A binder for this site has to serve two kinds of chemistry at once. The target, a serine/threonine protein phosphatase from Arthrobacter, offers a patch of oily phenylalanine and leucine side chains, mostly on strands, bordered by acidic residues on a helix and a loop. Covering the patch means also accommodating those charges.

The binder is a nanobody, mutated one step at a time, with each variant compared against the best design so far, the baseline. All structures and binding changes here are computed by a model, and none is measured. Residues are numbered sequentially along each chain, not by an antibody scheme.

Target sequence: MVTPLPAQNTFDHLRSSDGEHVGYINLTQDGRFVPFDLLHRQRAEPMDLDEAENLLDELGLRMFTEDWWLIRDGQQEKVLICEIRRDSISVARAMPGTIAKSVDLTETIDLPLPTDRLVQTGQSA

Starting nanobody: DVQLQESGGGLVQAGGSLRLSCAASGSIDDLLITGWWRQAPGKEREFVARILNNGRTELADSVKGRFTISIDSAENTLALQMNRLKPEDTAVYYCFAVLDIRYWGQGTQVTVSS

Modelled complex:
Amino acid sequence: MVTPLPAQNTFDHLRSSDGEHVGYINLTQDGRFVPFDLLHRQRAEPMDLDEAENLLDELGLRMFTEDWWLIRDGQQEKVLICEIRRDSISVARAMPGTIAKSVDLTETIDLPLPTDRLVQTGQSA
Amino acid sequence: DVQLQESGGGLVQAGGSLRLSCAASGSIDDLLITGWWRQAPGKEREFVARILNNGRTELADSVKGRFTISIDSAENTLALQMNRLKPEDTAVYYCFAVLDIRYWGQGTQVTVSS
Repeated sequence: MVTPLPAQNTFDHLRSSDGEHVGYINLTQDGRFVPFDLLHRQRAEPMDLDEAENLLDELGLRMFTEDWWLIRDGQQEKVLICEIRRDSISVARAMPGTIAKSVDLTETIDLPLPTDRLVQTGQSA
Repeated sequence: DVQLQESGGGLVQAGGSLRLSCAASGSIDDLLITGWWRQAPGKEREFVARILNNGRTELADSVKGRFTISIDSAENTLALQMNRLKPEDTAVYYCFAVLDIRYWGQGTQVTVSS
């Protein structure tokens, strides 16, 4: 089961070096800050604002250059991330030797965010 | 979009007081967080004080008991009252606000002479 991004008191975090949107931060009622990545996944327990910002800056977009697997019918299928939108992500089947930006009418799969169907190397659903 | 403009910086003798103001475009009462940061030459930016949208205020340990942060809703400004200033308080002070993203002012210089 996945938990949605909190609707209240959540703001975008833009990386300080280049202004890139790299995640979200939620302000808790007791004045602490919870960092969420672009997939809406919580990345740490509540912390100070600077700590949350630095965590997301360090994470950046590099997490999407790693290997990803789609869980389908109890199996893991390697996929490439094609597009990340605010509330969804598009992935496509990875094929050996395929140039990822080469375009045909390839099979893409749109997933709402958050999702437990998409995992990184060594993770399981 | 939120625009922030600081004022009230300047030169003051140690032990003195100074009041910084930050004017915001749009209603300051709609912001999630408003506050102040400072940066001295050659040092990392340092949190000074903030007000959260539930009214709670938070101050850095280095300024507790000397600085007070407040909002003047009638003037639509954030203020930082700085008392018993020390040379270590010398820095550029930045107003910041959070709504949909974090916004910064351009900064105002505070210099505390010994």

In the starting design, all three of the nanobody's binding loops reach the target. CDR1 meets the target's Asn9, Leu27 and Phe33, CDR2 reaches the loop holding the target's Gln29 and Asp30, and CDR3 lies along the target's strand from Phe11 to Leu14 and pairs a charge with its Glu53.

The first step puts tyrosine in place of the binder's Glu58, a CDR2 residue that only grazes the target's Asp30 and Gly31. Taken alone, this variant is predicted to bind less tightly than the baseline. The tyrosine gains a hydrogen bond to the backbone of the target's Gly31, but the binder's Arg56 stops resting against the target's Asp30. The new bond apparently does not repay the disturbance, and Glu58 stays.

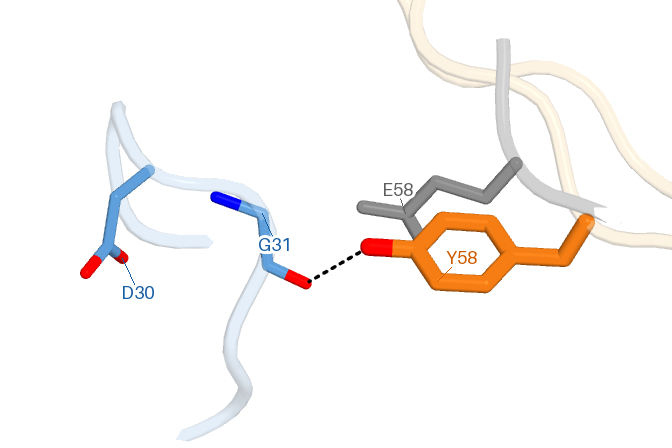
Tyrosine (orange) in place of the binder's Glu58 (gray), with the target's Asp30 and Gly31 in blue. These views use one predicted model apiece and draw its polar contacts as dashes; some don't hold up in repeat predictions, and the text doesn't count them.

In CDR1, the next mutation is proline in place of Leu32, which lies against the target's Asn9. Carrying it, the binder is expected to attach far less firmly. The model cannot place this variant on the target with confidence, so there are no new contacts to trust. Proline restricts the backbone and lacks an amide hydrogen, so it may distort the loop.

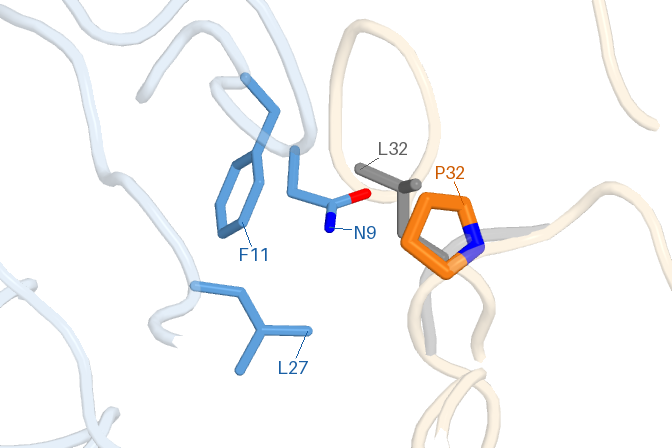
Proline in place of the binder's Leu32, with the target's Asn9, Phe11 and Leu27.

Back in CDR2, valine goes in place of Arg56, which leans on the target's Asp30 and hydrogen bonds to its backbone. The model suggests that this leaves affinity about where it was. Valine makes no lasting contact with the target, which implies that the arginine's contacts bring little net benefit. A tie does not replace the baseline.

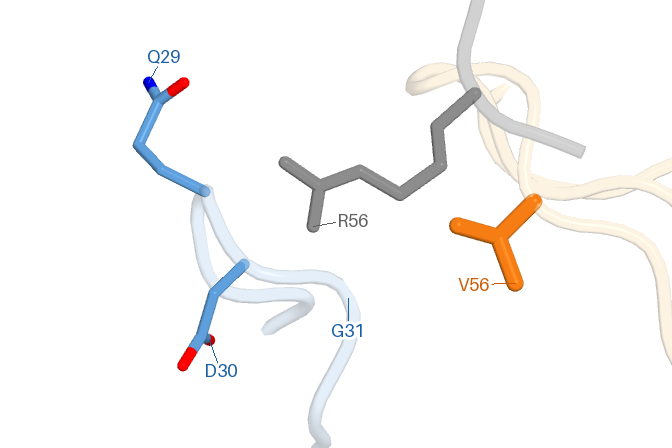
Valine in place of the binder's Arg56, with the target's Gln29, Asp30 and Gly31.

Another step tries asparagine in place of Glu58, the binder residue at the fringe of the target's Asp30 and Gly31. By prediction, this variant may well bind less tightly than the baseline, and its position on the target is uncertain. Removing an acid near an aspartate looks sensible, yet both neutral replacements fall short. The glutamate's faint contacts do not explain why.

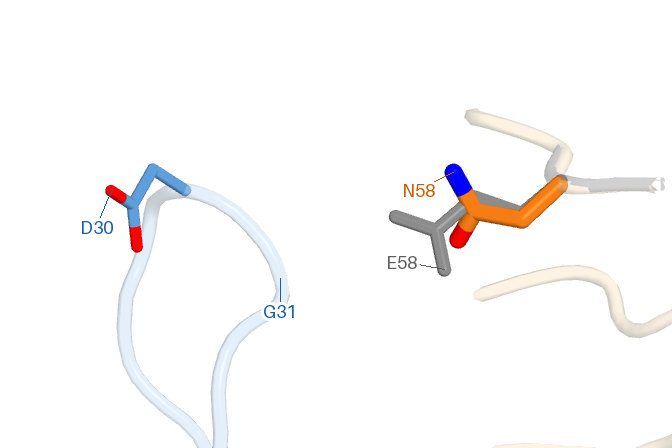
Asparagine in place of the binder's Glu58, laid onto the earlier design's pose beside the target's Asp30 and Gly31.

Next comes leucine in place of Arg56, again exchanging the residue bonded to the backbone of the target's Asp30. The binder is expected to attach with roughly equal firmness. Leucine just brushes the target's Asp30 and Gly31, where an oily side chain probably finds little to bury. The starting design remains the baseline.

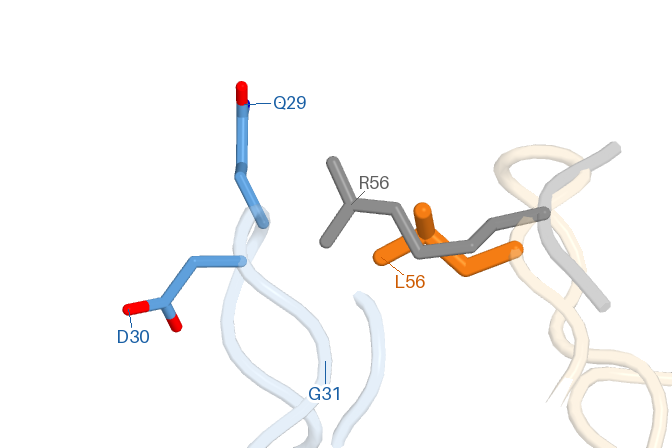
Leucine in place of the binder's Arg56, with the target's Gln29, Asp30 and Gly31.

In CDR3, isoleucine goes in place of Val98, which sits against the ring of the target's Phe11. The model suggests that this leaves affinity higher than before. Isoleucine meets the same ring, while the binder's Arg56 loses its packing against the target's Asp30 but keeps its hydrogen bond. Isoleucine retains valine's branched shape and adds one carbon, which plausibly fills the space beside the ring better. The Ile98 variant becomes the baseline.

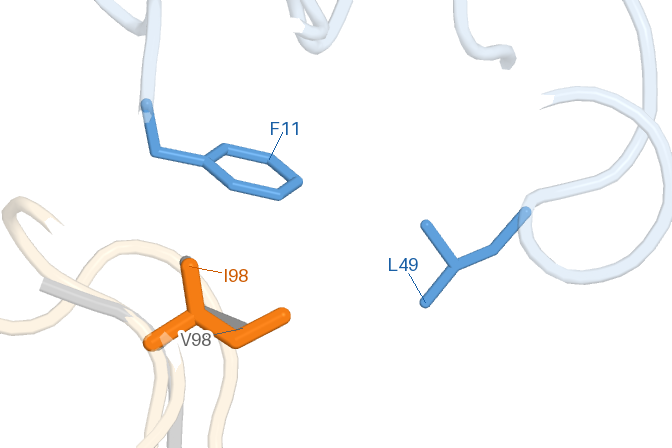
Isoleucine in place of the binder's Val98, with the target's Phe11 and Leu49.

A mutation can behave differently on a new background, and this step repeats leucine in place of Arg56, now linked to the target's Asp30 only by the hydrogen bond. The variant is predicted to bind about as tightly as the baseline. Leucine again skims the target's Asp30 and Gly31, supporting the inference that the bond is dispensable. It is not kept.

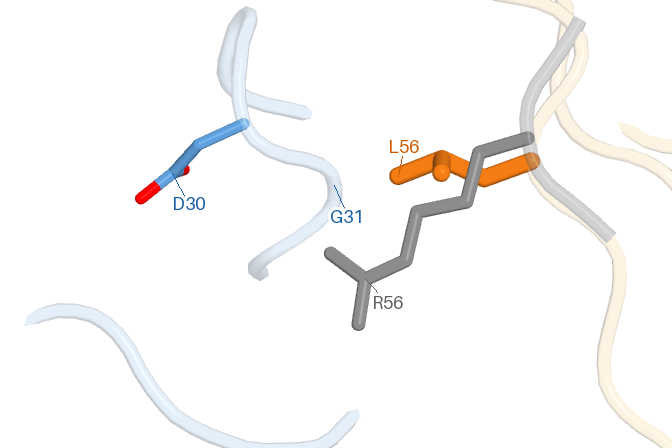
Leucine in place of the binder's Arg56 on the Ile98 background, with the target's Asp30 and Gly31.

Proline in place of Arg56 gives up the same bond to the target's Asp30. Carrying proline, the binder is expected to attach less firmly, so the baseline stands. The new residue has no consistent contact with the target, but neither does valine, which is tolerated. The likelier cost is the constraint proline imposes on the CDR2 backbone.

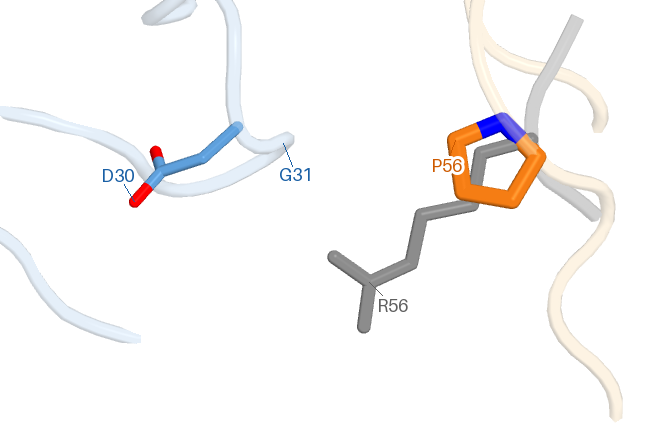
Proline in place of the binder's Arg56, with the target's Asp30 and Gly31.

The following step puts lysine in place of Arg56, changing the group that bonds to the backbone of the target's Asp30. The model suggests that affinity rises. Lysine makes only glancing contact with the target's Asp30 and Gly31, so the contacts do not account for the gain. A flexible, less bulky positive side chain may simply suit the neighborhood of this acidic loop. Lys56 joins Ile98 in the baseline.

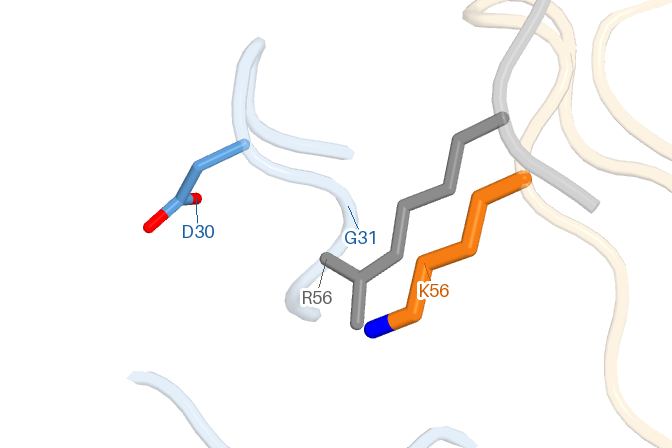
Lysine in place of the binder's Arg56, with the target's Asp30 and Gly31.

In CDR1, valine goes in place of the binder's Ile33, which presses on the target's Phe33. This variant may well bind more tightly than the baseline, according to the model. Valine keeps the contact with one carbon fewer, perhaps letting the surfaces settle together with less crowding. This reverses the exchange at position 98, a reminder that each hydrophobic spot has its own preferred size. Val33 is carried forward.

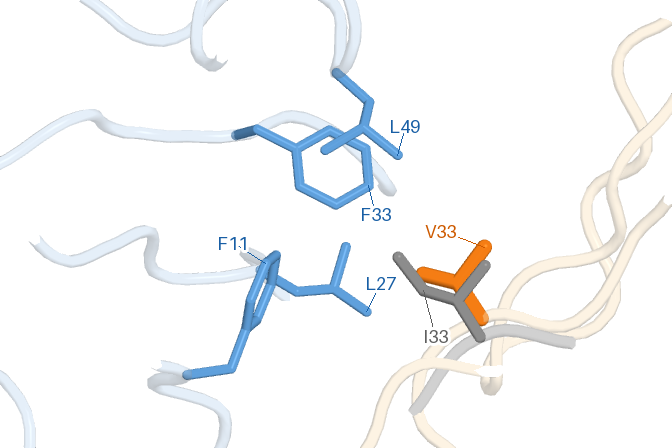
Valine in place of the binder's Ile33, with the target's Phe11, Leu27, Phe33 and Leu49.

The next mutation is arginine in place of Asn54, a CDR2 residue that hydrogen bonds to the backbone of the target's Gln29. With it, the binder is predicted to attach far less firmly, and it is set aside. The bond disappears and arginine hardly reaches that glutamine. A short amide probably fits here in a way that a long, charged chain cannot, even next to an acidic residue.

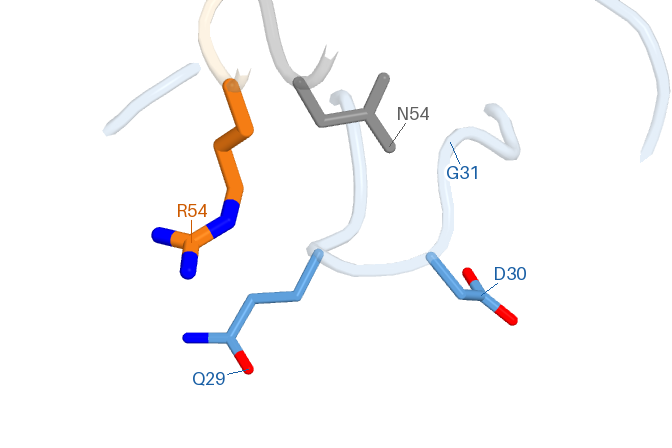
Arginine in place of the binder's Asn54, with the target's Gln29, Asp30 and Gly31.

In CDR3, asparagine goes in place of Asp100, whose backbone hydrogen bonds to the backbone of the target's Asp12. The model suggests that affinity stays about level. The bond persists, as one might expect when neither side chain takes part in it, and the lost charge seems to matter little. The baseline keeps Asp100.

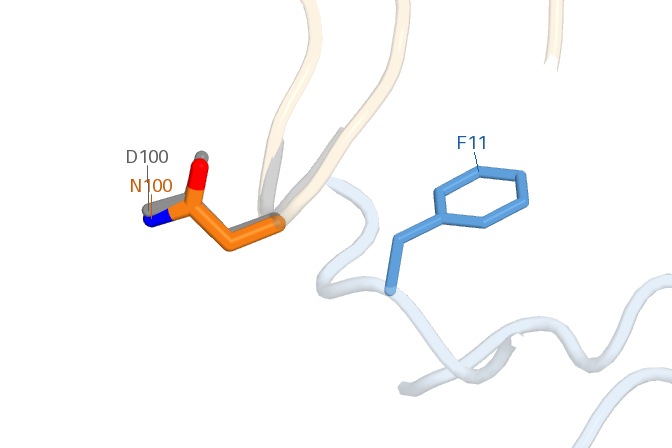
Asparagine in place of the binder's Asp100, with the target's Phe11.

Isoleucine in place of Leu32 revisits the CDR1 contact with the target's Asn9. Taken alone, this variant is predicted to bind about as tightly as the baseline. Isoleucine touches the target's Asn9, Phe11 and Leu27, and the binder's Leu52 and Asn53 pick up contacts with the target's Leu27 and Asn9, respectively. However, the binder's Glu58 comes close to the target's Asp48, and repulsion between the acids may offset those gains. More contacts need not mean a better design, and Leu32 stays.

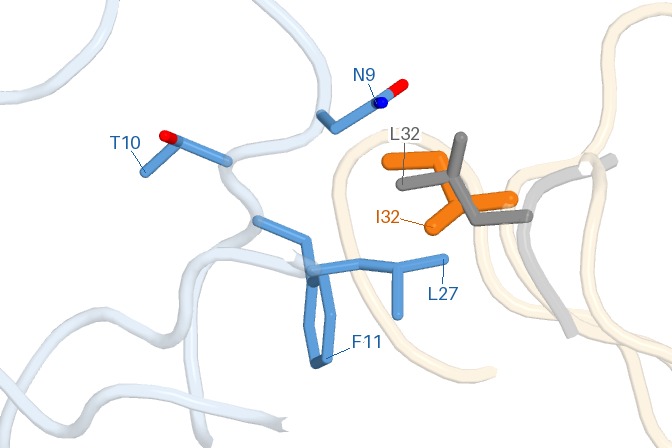
Isoleucine in place of the binder's Leu32, with the target's Asn9, Thr10, Phe11 and Leu27.

Another step puts lysine in place of Arg102, the CDR3 residue forming a salt bridge with the target's Glu53. The binder is expected to attach with much the same firmness. Lysine preserves the bridge, although the binder's Arg50 and Leu52 lose contact with the target's Leu49 and Phe33, respectively. Either positive side chain seems able to serve, and the baseline retains arginine.

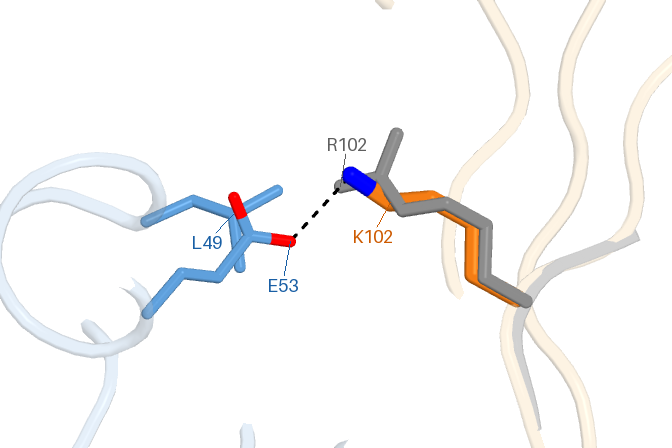
Lysine in place of the binder's Arg102, with the target's Leu49 and Glu53.

Then asparagine goes in place of Arg102, the same partner of the target's Glu53. The model suggests that this leaves affinity much lower than before. Short and neutral, asparagine forms no salt bridge and only skirts the target's Phe11 and Glu53. Set beside lysine, it points to charge and reach as what this position needs. Arg102 remains.

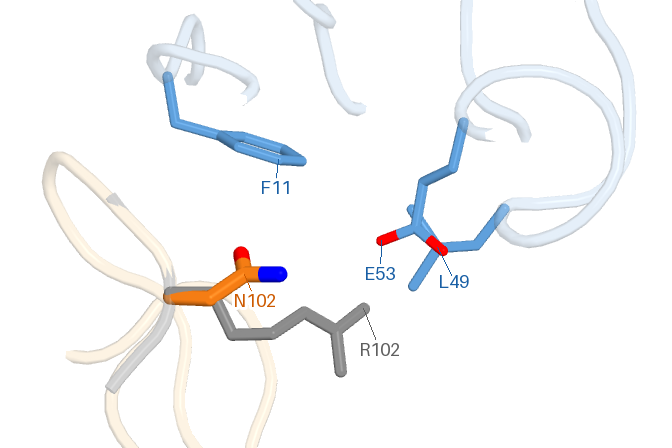
Asparagine in place of the binder's Arg102, with the target's Phe11, Leu49 and Glu53.

The next mutation is threonine in place of Ile98, the binder's contact with the target's Phe11. This variant is predicted to bind far less tightly than the baseline and is not kept. Threonine still touches the ring, but it is smaller and brings a hydroxyl into oily surroundings, where shedding water is probably costly. Predicted binding thus follows hydrophobic bulk here, rising from threonine through valine to isoleucine.

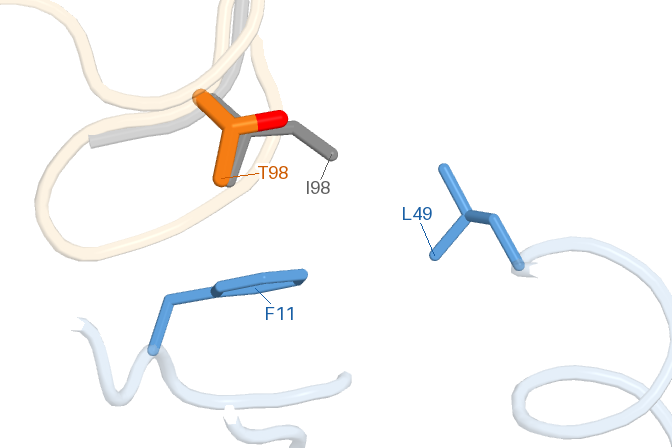
Threonine in place of the binder's Ile98, with the target's Phe11 and Leu49.

Tyrosine in place of Arg102 exchanges the side chain paired with the target's Glu53 for an aromatic one. Carrying it, the binder is expected to attach less firmly. Tyrosine lies against the target's Phe11 and Glu53 and hydrogen bonds to its His13 and Glu53. These contacts may explain why the loss is smaller than with asparagine, but they apparently cannot replace the charge pair. The baseline holds.

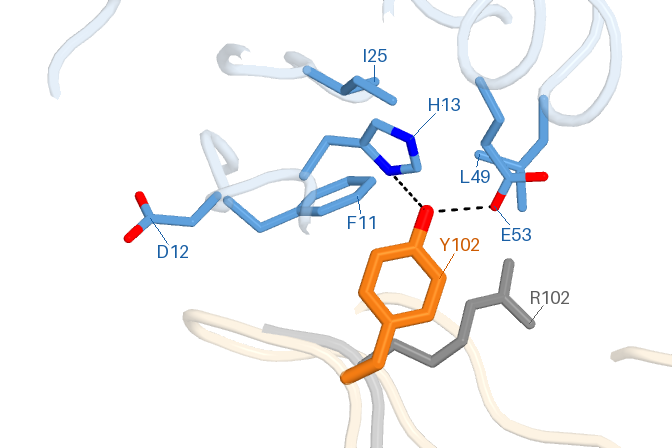
Tyrosine in place of the binder's Arg102, with the target's Phe11, His13 and Glu53 among the surrounding residues.

The best design overall carries three conservative mutations: valine in place of Ile33, lysine in place of Arg56 and isoleucine in place of Val98. It is predicted to bind far more tightly than the starting nanobody, and its interface is modelled with confidence.

Final nanobody: DVQLQESGGGLVQAGGSLRLSCAASGSIDDLLVTGWWRQAPGKEREFVARILNNGKTELADSVKGRFTISIDSAENTLALQMNRLKPEDTAVYYCFAILDIRYWGQGTQVTVSS

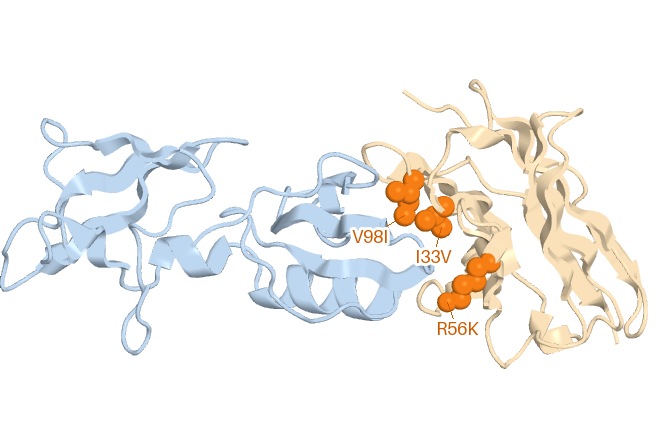
The whole final complex, with the target in pale blue, the binder in pale orange and the side chains that differ from the start as orange spheres.

For this target, the predictions favor closely sized hydrophobic side chains on the two phenylalanines: isoleucine at binder position 98 against the target's Phe11, and valine at 33 against its Phe33. Around them, they favor a long, positive side chain at 102 for the target's Glu53, asparagine at 54 for the backbone of its Gln29, and leucine or isoleucine at 32 beside its Asn9. Lysine does best of the residues tried at 56, while position 100 bonds through its backbone and accepts aspartate or asparagine. The binder's Arg50, Leu52 and Ile101 also contact the target in the final model, with Arg50 bridging to the target's Asp50, but they are untested. The predictions argue against proline at 32 or 56, threonine at 98, arginine at 54, tyrosine or asparagine at 58, and giving up the positive charge at 102.